Client: What can a nanobody grip on a surface that mixes lysines, arginines and acidic side chains with small nonpolar patches? The target is 6-phosphogluconolactonase from Protostomia.

Target sequence: MSQPTLKIVEKVLGSKDELAKELAQLIERAAAEAIKDRGLFTIGLSGGSLIKFVCNEVPSITTDWSSWRLLLCDERMVPLTSPDSTLAAYIDGLVSATPLTQQQFLAVDTDKTAAEAATLYEQKIRELCGDSSASLPVLDLLLLGVGPDGHTASLFPGHPLLGEKTAWVAAITDSPKPPPSRVTLTLPVINSARCCVLALSGAEKADMIKRLRRERDSPVCADHLPASMVRPYNGELVWLLDAAAAAV

Starting nanobody: QVQLVESGGGLVQAGGSLRLSCAASGLDFDFYNMGWFRQAPGKEREFVAAILWRGRTHYADSVKGRFTISRDNSKNTQYLQMNSLKPEDTAVYYCAATDDDDYYDESDYAYWGQGTQVTVSS

The predicted pose of the binder on its target:
Amino acid sequence: MSQPTLKIVEKVLGSKDELAKELAQLIERAAAEAIKDRGLFTIGLSGGSLIKFVCNEVPSITTDWSSWRLLLCDERMVPLTSPDSTLAAYIDGLVSATPLTQQQFLAVDTDKTAAEAATLYEQKIRELCGDSSASLPVLDLLLLGVGPDGHTASLFPGHPLLGEKTAWVAAITDSPKPPPSRVTLTLPVINSARCCVLALSGAEKADMIKRLRRERDSPVCADHLPASMVRPYNGELVWLLDAAAAAV
Amino acid sequence: QVQLVESGGGLVQAGGSLRLSCAASGLDFDFYNMGWFRQAPGKEREFVAAILWRGRTHYADSVKGRFTISRDNSKNTQYLQMNSLKPEDTAVYYCAATDDDDYYDESDYAYWGQGTQVTVSS
């Protein structure tokens, strides 16, 4: 039948504000398609600048909010009162501004050990996806950032977790960035999504983007940055850049 | 061009107070997490405090309860109020900015100020 093919779309927007508006329109379209076709919209969220892009523009879209199921692509093992909590930031900025409820999030149980939390989070994702015969979930949309070292989610350059092939969720207790304990979606899960968005903004990302473009154009190898390993098997990859980041 | 400019450093007696300011230009201040680091002579630069874009704060244990970080987005400025100063607080204090949600380590920050000297005499 068909072979997996990667569809890559790169969009360069004039500013961070224009990037955020384009992201919100992409989310609105992905949600409408998922709800029409499957009755639910599953979206994975990340920290960093994506929190502001999402919280500033997504509240103004038109969608059936009750059909949304939200998860985090990664999370720090910290309480909601910590400034390090990604969930807390989305409760403060997205839930407060929309009909969404906190119960629509598949939360990481941060009061457990990282290993226990990873097991429980994977179980929540399995229950959401409903297909016990599937070896990997198919999430509708994942929003991913890229750190200054090229990491995405909590998948860091050179870390053994980049070689994970079967687990959906993994615990990390040796993150090179504090806090050291985190839970992350694995590359197999990220690459099983229908659409992944990588968002990069600011002039400080320009050299990183040059490297990511070179790596995108070649087969994945062990010394590639984790962000360039995001290559949906049967889906779409969208790079959203502002003009400052895209300066080539 | 991004610039971060610290001010408010100086000489103060132990137990005294100083307020540092950092004025930012050339970046969209509201999108950035802001931090303060310090470096004593012969020591590594160390984290002091951060204020995230939504106002959440974090402090190094050595300054918690004595220092307060704040920001005024209308002035593109962050502040560090330093109370109950001790001789071991003597250092060059640096303003830094990142849009990353990792903010504890100097490698997490893309932009840096030139630093302002704080000297605490006994």
């Amino acid at each position: 039948m068909s072979q997996p093919t990667l569809k890559i779309v790169e969009k360069v927007l004039g500013s961070k504000d224009e990037l955020a508006k384009e992201l919100a329109q992409l989310i609105e379209r992905a949600a409408a398609e998922a709800i029409k076709d499957r009755g639910l919209f599953t979206i994975g969220l990340s920290g960093g600048s994506l929190i502001k892009f999402v919280c500033n523009e997504v509240p103004s879209i038109t969608t059936d909010w009750s059909s949304w199921r939200l998860l985090l692509c990664d999370e720090r093992m910290v309480p909601l009162t910590s400034p390090d909590s990604t969930l807390a930031a989305y409760i403060d900025g997205l839930v407060s501004a929309t009909p969404l409820t906190q119960q629509q999030f598949l939360a990481v149980d941060t009061d457990k050990t990282a290993a226990e939390a990873a097991t429980l989070y994977e179980q929540k994702i399995r229950e959401l996806c409903g297909d016990s015969s599937a070896s990997l979930p198919v999430l509708d949309l994942l929003l991913l950032g890229v750190g200054p070292d090229g990491h995405t989610a909590s998948l860091f350059p050179g870390h053994p977790l980049l070689g994970e092939k079967t687990a959906w969720v993994a615990a990390i207790t040796d993150s090179p960035k504090p806090p050291p304990s985190r839970v992350t979606l694995t590359l197999p899960v990220i690459n099983s999504a229908r659409c992944c968005v990588l968002a990069l903004s600011g002039a400080e990302k320009a050299d990183m983007i040059k490297r990511l473009r070179r790596e995108r154009d070649s087969p994945v190898c062990a010394d590639h940055l984790p962000a360039s390993m995001v290559r949906p098997y049967n889906g779409e990859l969208v790079w959203l850049l502002d003009a400052a980041a895209a300066a080539v | 061009q991004v610039q971060l400019v610290e001010s408010g450093g100086g000489l103060v007696q132990a137990g005294g107070s100083l307020r540092l300011s950092c004025a930012a230009s050339g970046l969209d201040f509201d999108f950035y997490n802001m931090g303060w680091f310090r470096q004593a002579p012969g020591k590594e630069r160390e984290f002091v405090a951060a204020i995230l874009w939504r106002g959440r704060t974090h402090y190094a244990d050595s300054v918690k309860g004595r220092f307060t970080i704040s920001r005024d987005n209308s002035k593109n400025t962050q502040y560090l109020q330093m109370n109950s100063l001790k001789p071991e607080d003597t250092a060059v204090y640096y303003c830094a900015a990142t849009d990353d949600d990792d903010y504890y380590d100097e490698s997490d920050y893309a932009y840096w100020g030139q630093g302002t000297q704080v000297t605490v005499s006994s």

Consultant: Burying a charge costs it its water, so polar groups need well-placed partners while nonpolar ones need a close fit. All structures and outcomes here are computed predictions, with nothing measured. Numbering runs sequentially along each chain, without an antibody scheme. Each variant is built on and compared with the reference, the best design so far.

Client: What does F31L+Y104F do, in CDR1 and CDR3?

Consultant: It is predicted to weaken binding greatly. Originally, binder Phe31 rests against target Lys16, Lys52 and Phe53, while binder Tyr104 hydrogen-bonds to target Asp84 and touches Pro178. The variant has no reliable docked structure, so its contacts cannot explain the loss.

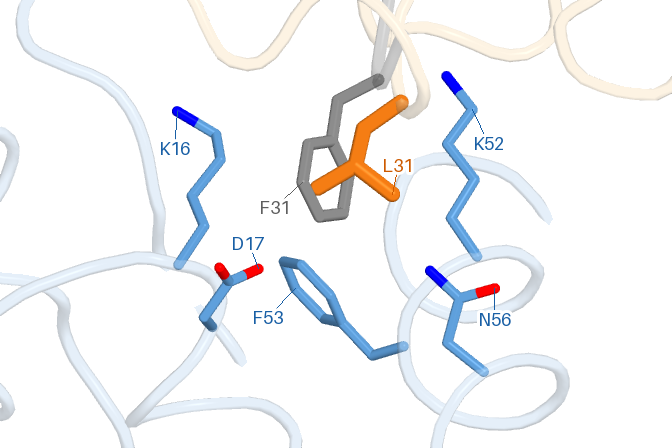
F31L is shown near target Lys16, Lys52 and Phe53, with the old side chain gray, the new one orange and target residues blue. Each close-up shows one of several predicted models, with close polar atoms joined by dashes; a bond that most other predictions lack is treated as absent in the text.

Client: And R54M+H58A, both in CDR2?

Consultant: The pair is predicted to strengthen binding greatly and becomes the reference. Binder Arg54 only grazes target Asp92 and Gly93, whereas methionine settles against both and Cys55. Binder Ala58 keeps the histidine's contact with target Pro83. A flexible, uncharged chain may suit that patch better, though neither substitution is isolated.

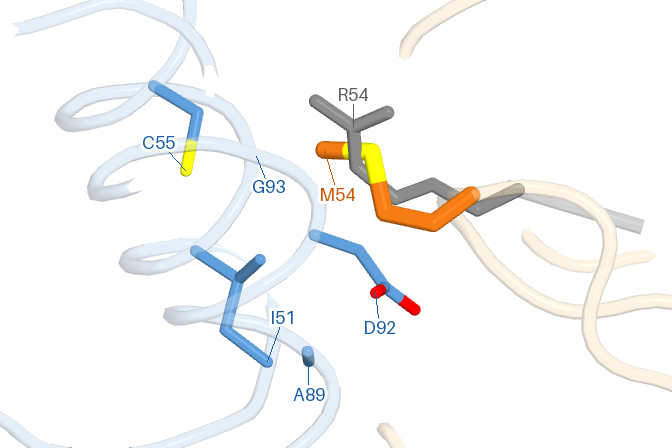
R54M is shown with target Cys55, Asp92 and Gly93.

Client: How about D101T+D108G in CDR3?

Consultant: Predicted binding weakens sharply. Binder Thr101 stays against target Gly47 and Gly48 and hydrogen-bonds to Arg76, but lacks the aspartate's salt bridge to that arginine. Binder Gly108 gives up the bridge to target Lys177. Either change could be responsible.

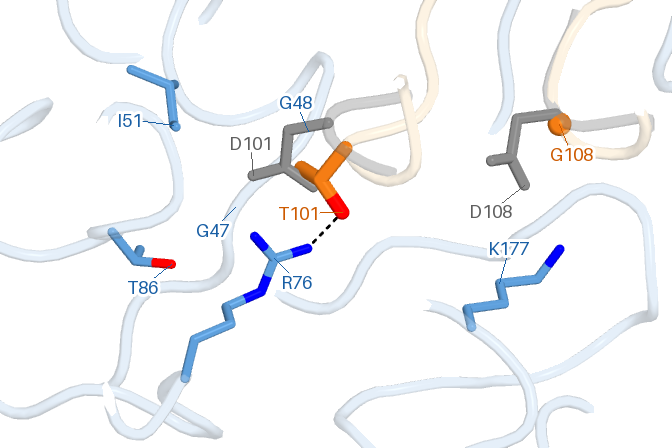
D101T+D108G is shown with target Gly47, Gly48, Arg76 and Lys177.

Client: What of the neighbouring CDR3 tyrosines, with Y103T+Y104F?

Consultant: That is predicted to weaken binding substantially. Binder Tyr103 lies against target Asp84 and hydrogen-bonds to it, while threonine makes no lasting contact, presumably being too short. The ring at binder position 104 shifts from target Pro178 to Asp84, but has no hydroxyl to offer the carboxylate.

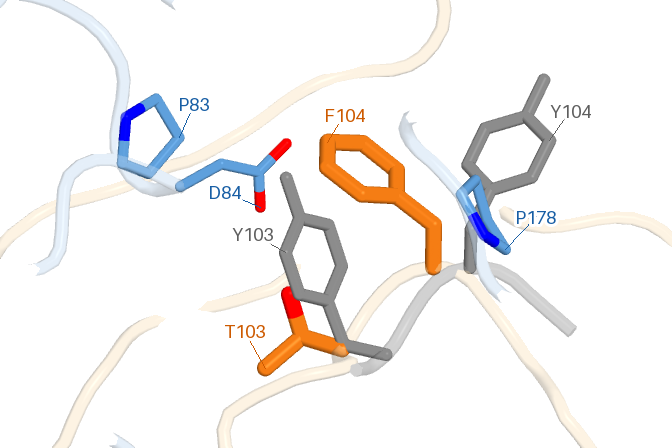
Y103T+Y104F is shown with target Pro83, Asp84 and Pro178.

Client: Does D30E+Y103N, in CDR1 and CDR3, change anything?

Consultant: It is predicted to make binding much weaker. Binder Glu30 gains packing and a backbone hydrogen bond with target Lys52, which the aspartate merely brushes. However, binder Asn103 loses target Asp84, suggesting that polarity without tyrosine's reach is insufficient.

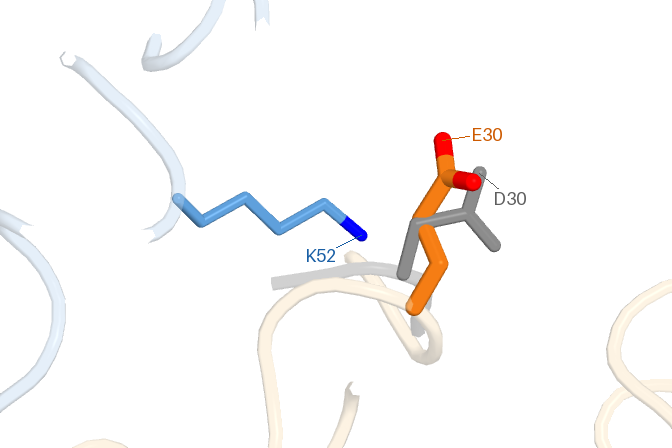
D30E is shown with target Lys52.

Client: What about Y32F+Y103V, in the same two loops?

Consultant: A large weakening is predicted. Binder Tyr32 sits against target Lys16 and Glu204, hydrogen-bonding to the glutamate. Phenylalanine lacks only the hydroxyl, yet holds neither contact, and binder Val103 loses target Asp84. Both substitutions remove a hydrogen-bond donor facing an acid, a plausible cause.

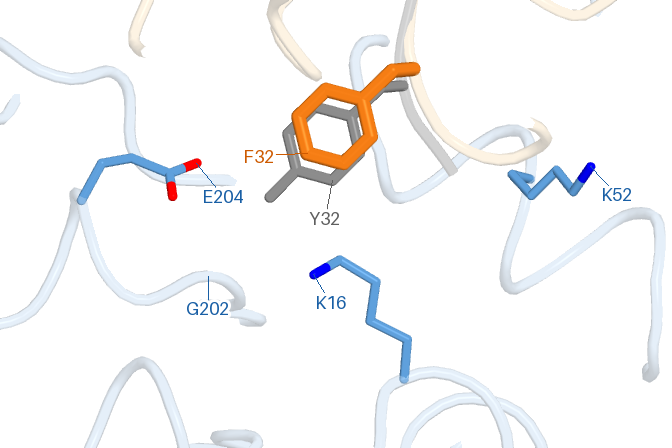
Y32F is shown with target Lys16 and Glu204.

Client: Suppose different rings go into CDR1 and CDR3, with Y32W+Y111H?

Consultant: Binding is predicted to weaken considerably. Binder Trp32 just skims target Lys16 and Lys52, and binder His111 loses the tyrosine's packing and hydrogen bond with target Glu204. Both new rings can donate hydrogen bonds, so their geometry probably fits this glutamate poorly.

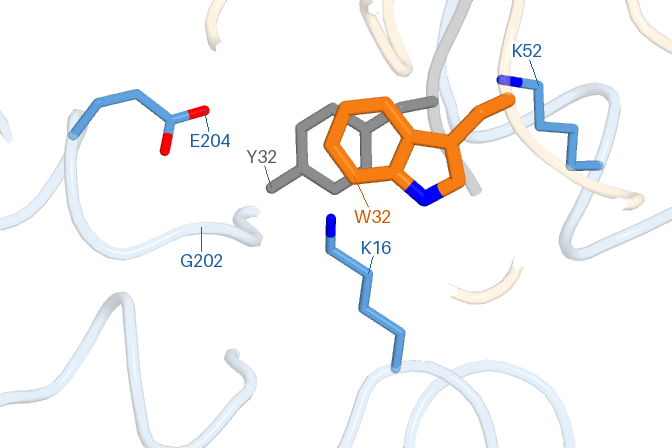
Y32W is shown with target Lys16, Lys52 and Glu204.

Client: How does R56T+Y103G fare, in CDR2 and CDR3?

Consultant: It is predicted to weaken binding severely. In the reference, binder Arg56 hydrogen-bonds to the backbone of target Leu80 and Ser82, leans on Pro83 and forms a salt bridge with Asp92. Its side chain is shortened and binder Tyr103's is removed, but the docking is too uncertain to describe new contacts.

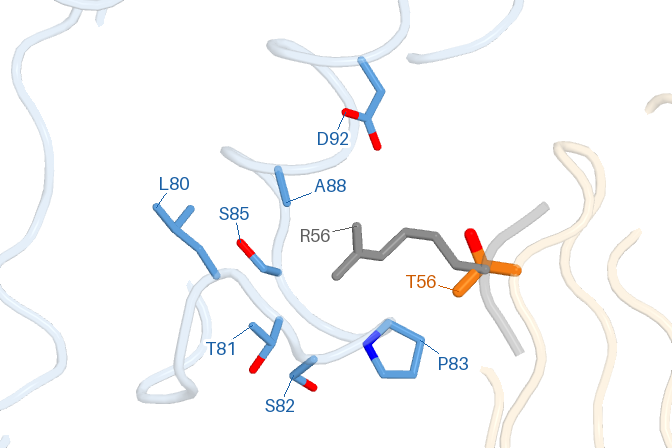
R56T is shown with target Leu80, Ser82, Pro83 and Asp92.

Client: And tyrosines in those loops, R56Y+S107Y?

Consultant: Here predicted binding plainly weakens. Binder Tyr56 touches target Pro83 and Ala89 and hydrogen-bonds to Asp92 and the Ala88 backbone, but loses arginine's salt bridge and its bonds to the target loop. Binder Tyr107 drops serine's hydrogen bond to target Lys177. The new contacts apparently do not compensate.

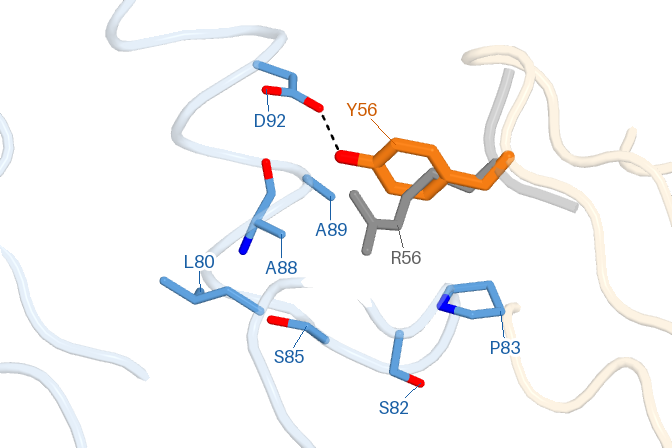
R56Y is shown with target Pro83, Ala88, Ala89 and Asp92.

Client: What happens with F31L+D99A, in CDR1 and CDR3?

Consultant: Predicted binding is essentially unchanged, and the reference stays. Binder Leu31 keeps target Lys16 and Lys52 but loses Asp17 and Phe53. Binder Ala99 gives up a backbone hydrogen bond with target Ser49 and a salt bridge to Lys205, but also removes a negative charge near Glu204. Binder Asp100 takes over Lys205, so the effects may cancel. Leucine's tolerance here casts suspicion on Y104F in the first variant, although the background differs.

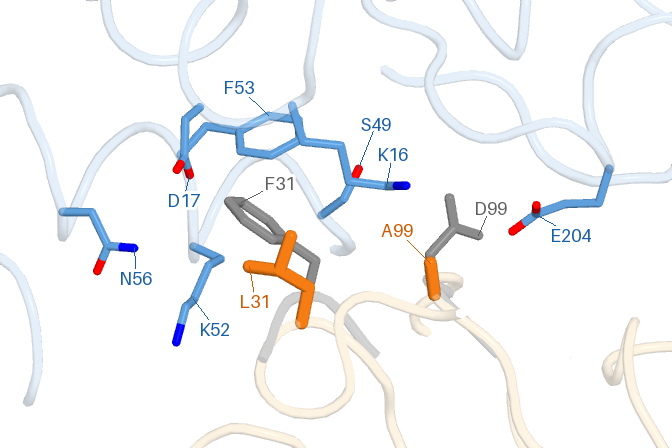
F31L+D99A is shown with target Lys16, Ser49, Lys52, Phe53 and Glu204.

Client: What about Y32E+Y111H?

Consultant: That combination is predicted to weaken binding heavily. Binder Glu32 forms a salt bridge with target Lys52, but neither it nor binder His111 holds Glu204. The new charge pair seems a poor exchange for two tyrosine hydrogen bonds.

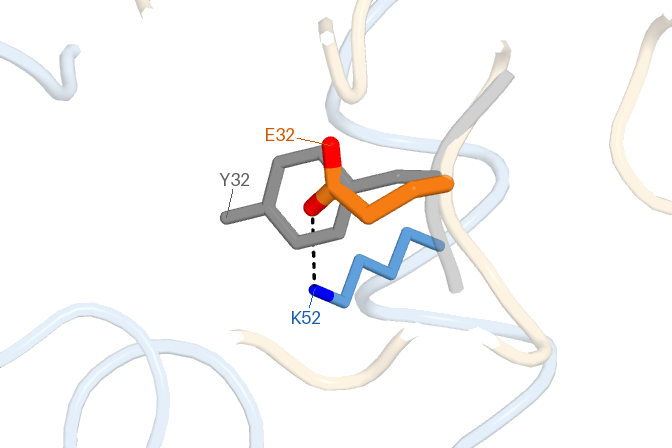
Y32E is shown with target Lys52, with the old binder laid onto the new pose.

Client: And swapping CDR3 acids for amides, D101Q+D102Q?

Consultant: The prediction is much weaker binding. Binder Gln101 hydrogen-bonds to target Gly48, Arg76 and Thr86, but cannot form a salt bridge. Binder Gln102 still touches target Lys177 while losing bridges to Arg76 and Arg182. These arginines probably need at least one acid nearby.

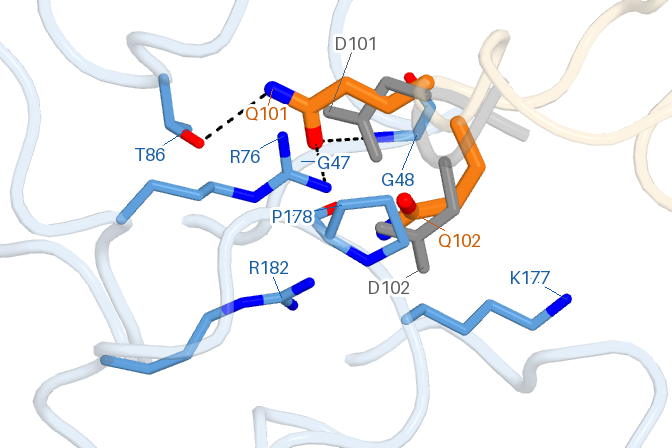
D101Q+D102Q is shown with target Arg76, Thr86, Lys177 and Arg182.

Client: Where does D100N+D108T, also in CDR3, come out?

Consultant: It is predicted to weaken binding markedly. Binder position 100 only brushes target Pro148 with either side chain, but binder Thr108 loses the salt bridge to target Lys177. Binder Tyr32 and Asp99 also lose polar contacts. Both variants lacking Asp108 fare poorly, which implicates it without isolating it.

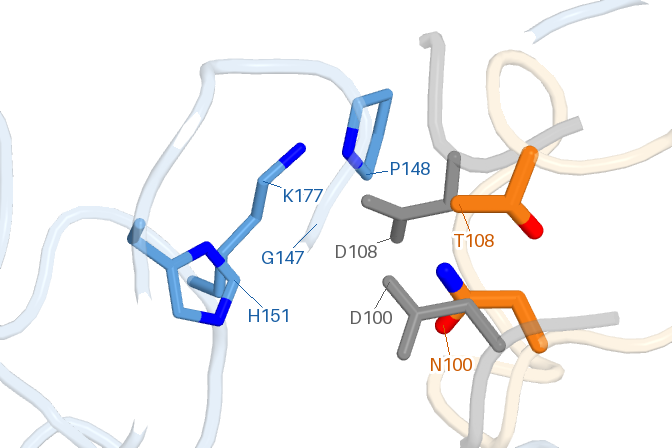
D100N+D108T is shown with target Gly147, Pro148, His151 and Lys177.

Client: What about W53V+D101A, in CDR2 and CDR3?

Consultant: This is predicted to strengthen binding clearly, and it becomes the reference. Binder Val53 keeps tryptophan's contacts with target Ile51 and Lys52. Binder Ala101 retains target Gly47 and a backbone hydrogen bond to Arg76, losing the salt bridge and Gly48. Binder Met54 now reaches target Ile51, and binder Arg56 reaches Ala88. Smaller side chains may allow closer seating while binder Asp102 still pairs with both arginines, though the credit cannot be divided.

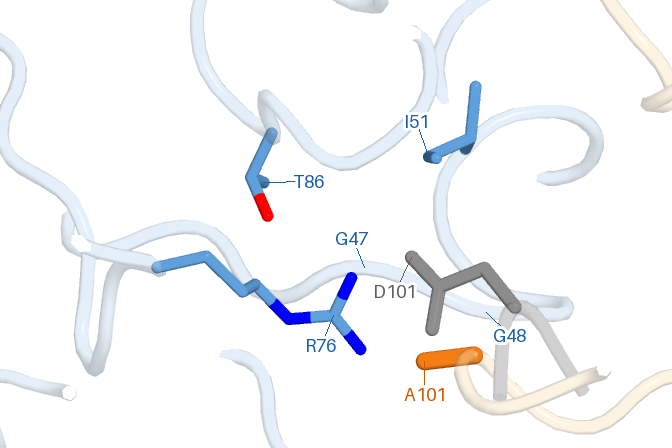
D101A is shown with target Gly47, Gly48 and Arg76.

Client: Which design is best overall?

Consultant: The one carrying W53V+R54M+H58A+D101A. It is predicted to bind far more strongly than the start, with a confidently modelled interface.

Final sequence: QVQLVESGGGLVQAGGSLRLSCAASGLDFDFYNMGWFRQAPGKEREFVAAILVMGRTAYADSVKGRFTISRDNSKNTQYLQMNSLKPEDTAVYYCAATDDADYYDESDYAYWGQGTQVTVSS

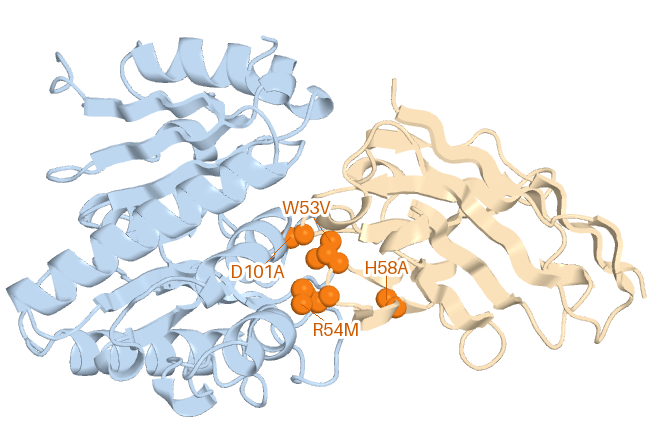
The final complex shows the target in pale blue and the binder in pale orange, with side chains that differ from the start as orange spheres.

Client: So what does this target want from a binder?

Consultant: The predictions favor tyrosines facing its acids: binder positions 32 and 111 at target Glu204, and 103 and 104 at Asp84. They also favor binder Arg56 at target Asp92, binder Asp102 at target Arg76 and Arg182, and binder Asp108 at target Lys177. Nonpolar side chains suit binder positions 31, 53, 54 and 58, and alanine is accommodated at 101. Since every substitution comes paired, these assignments are inferences. The predictions argue against replacing those tyrosines, shortening Arg56, or neutralizing Asp102 or Asp108, even when a new contact appears elsewhere.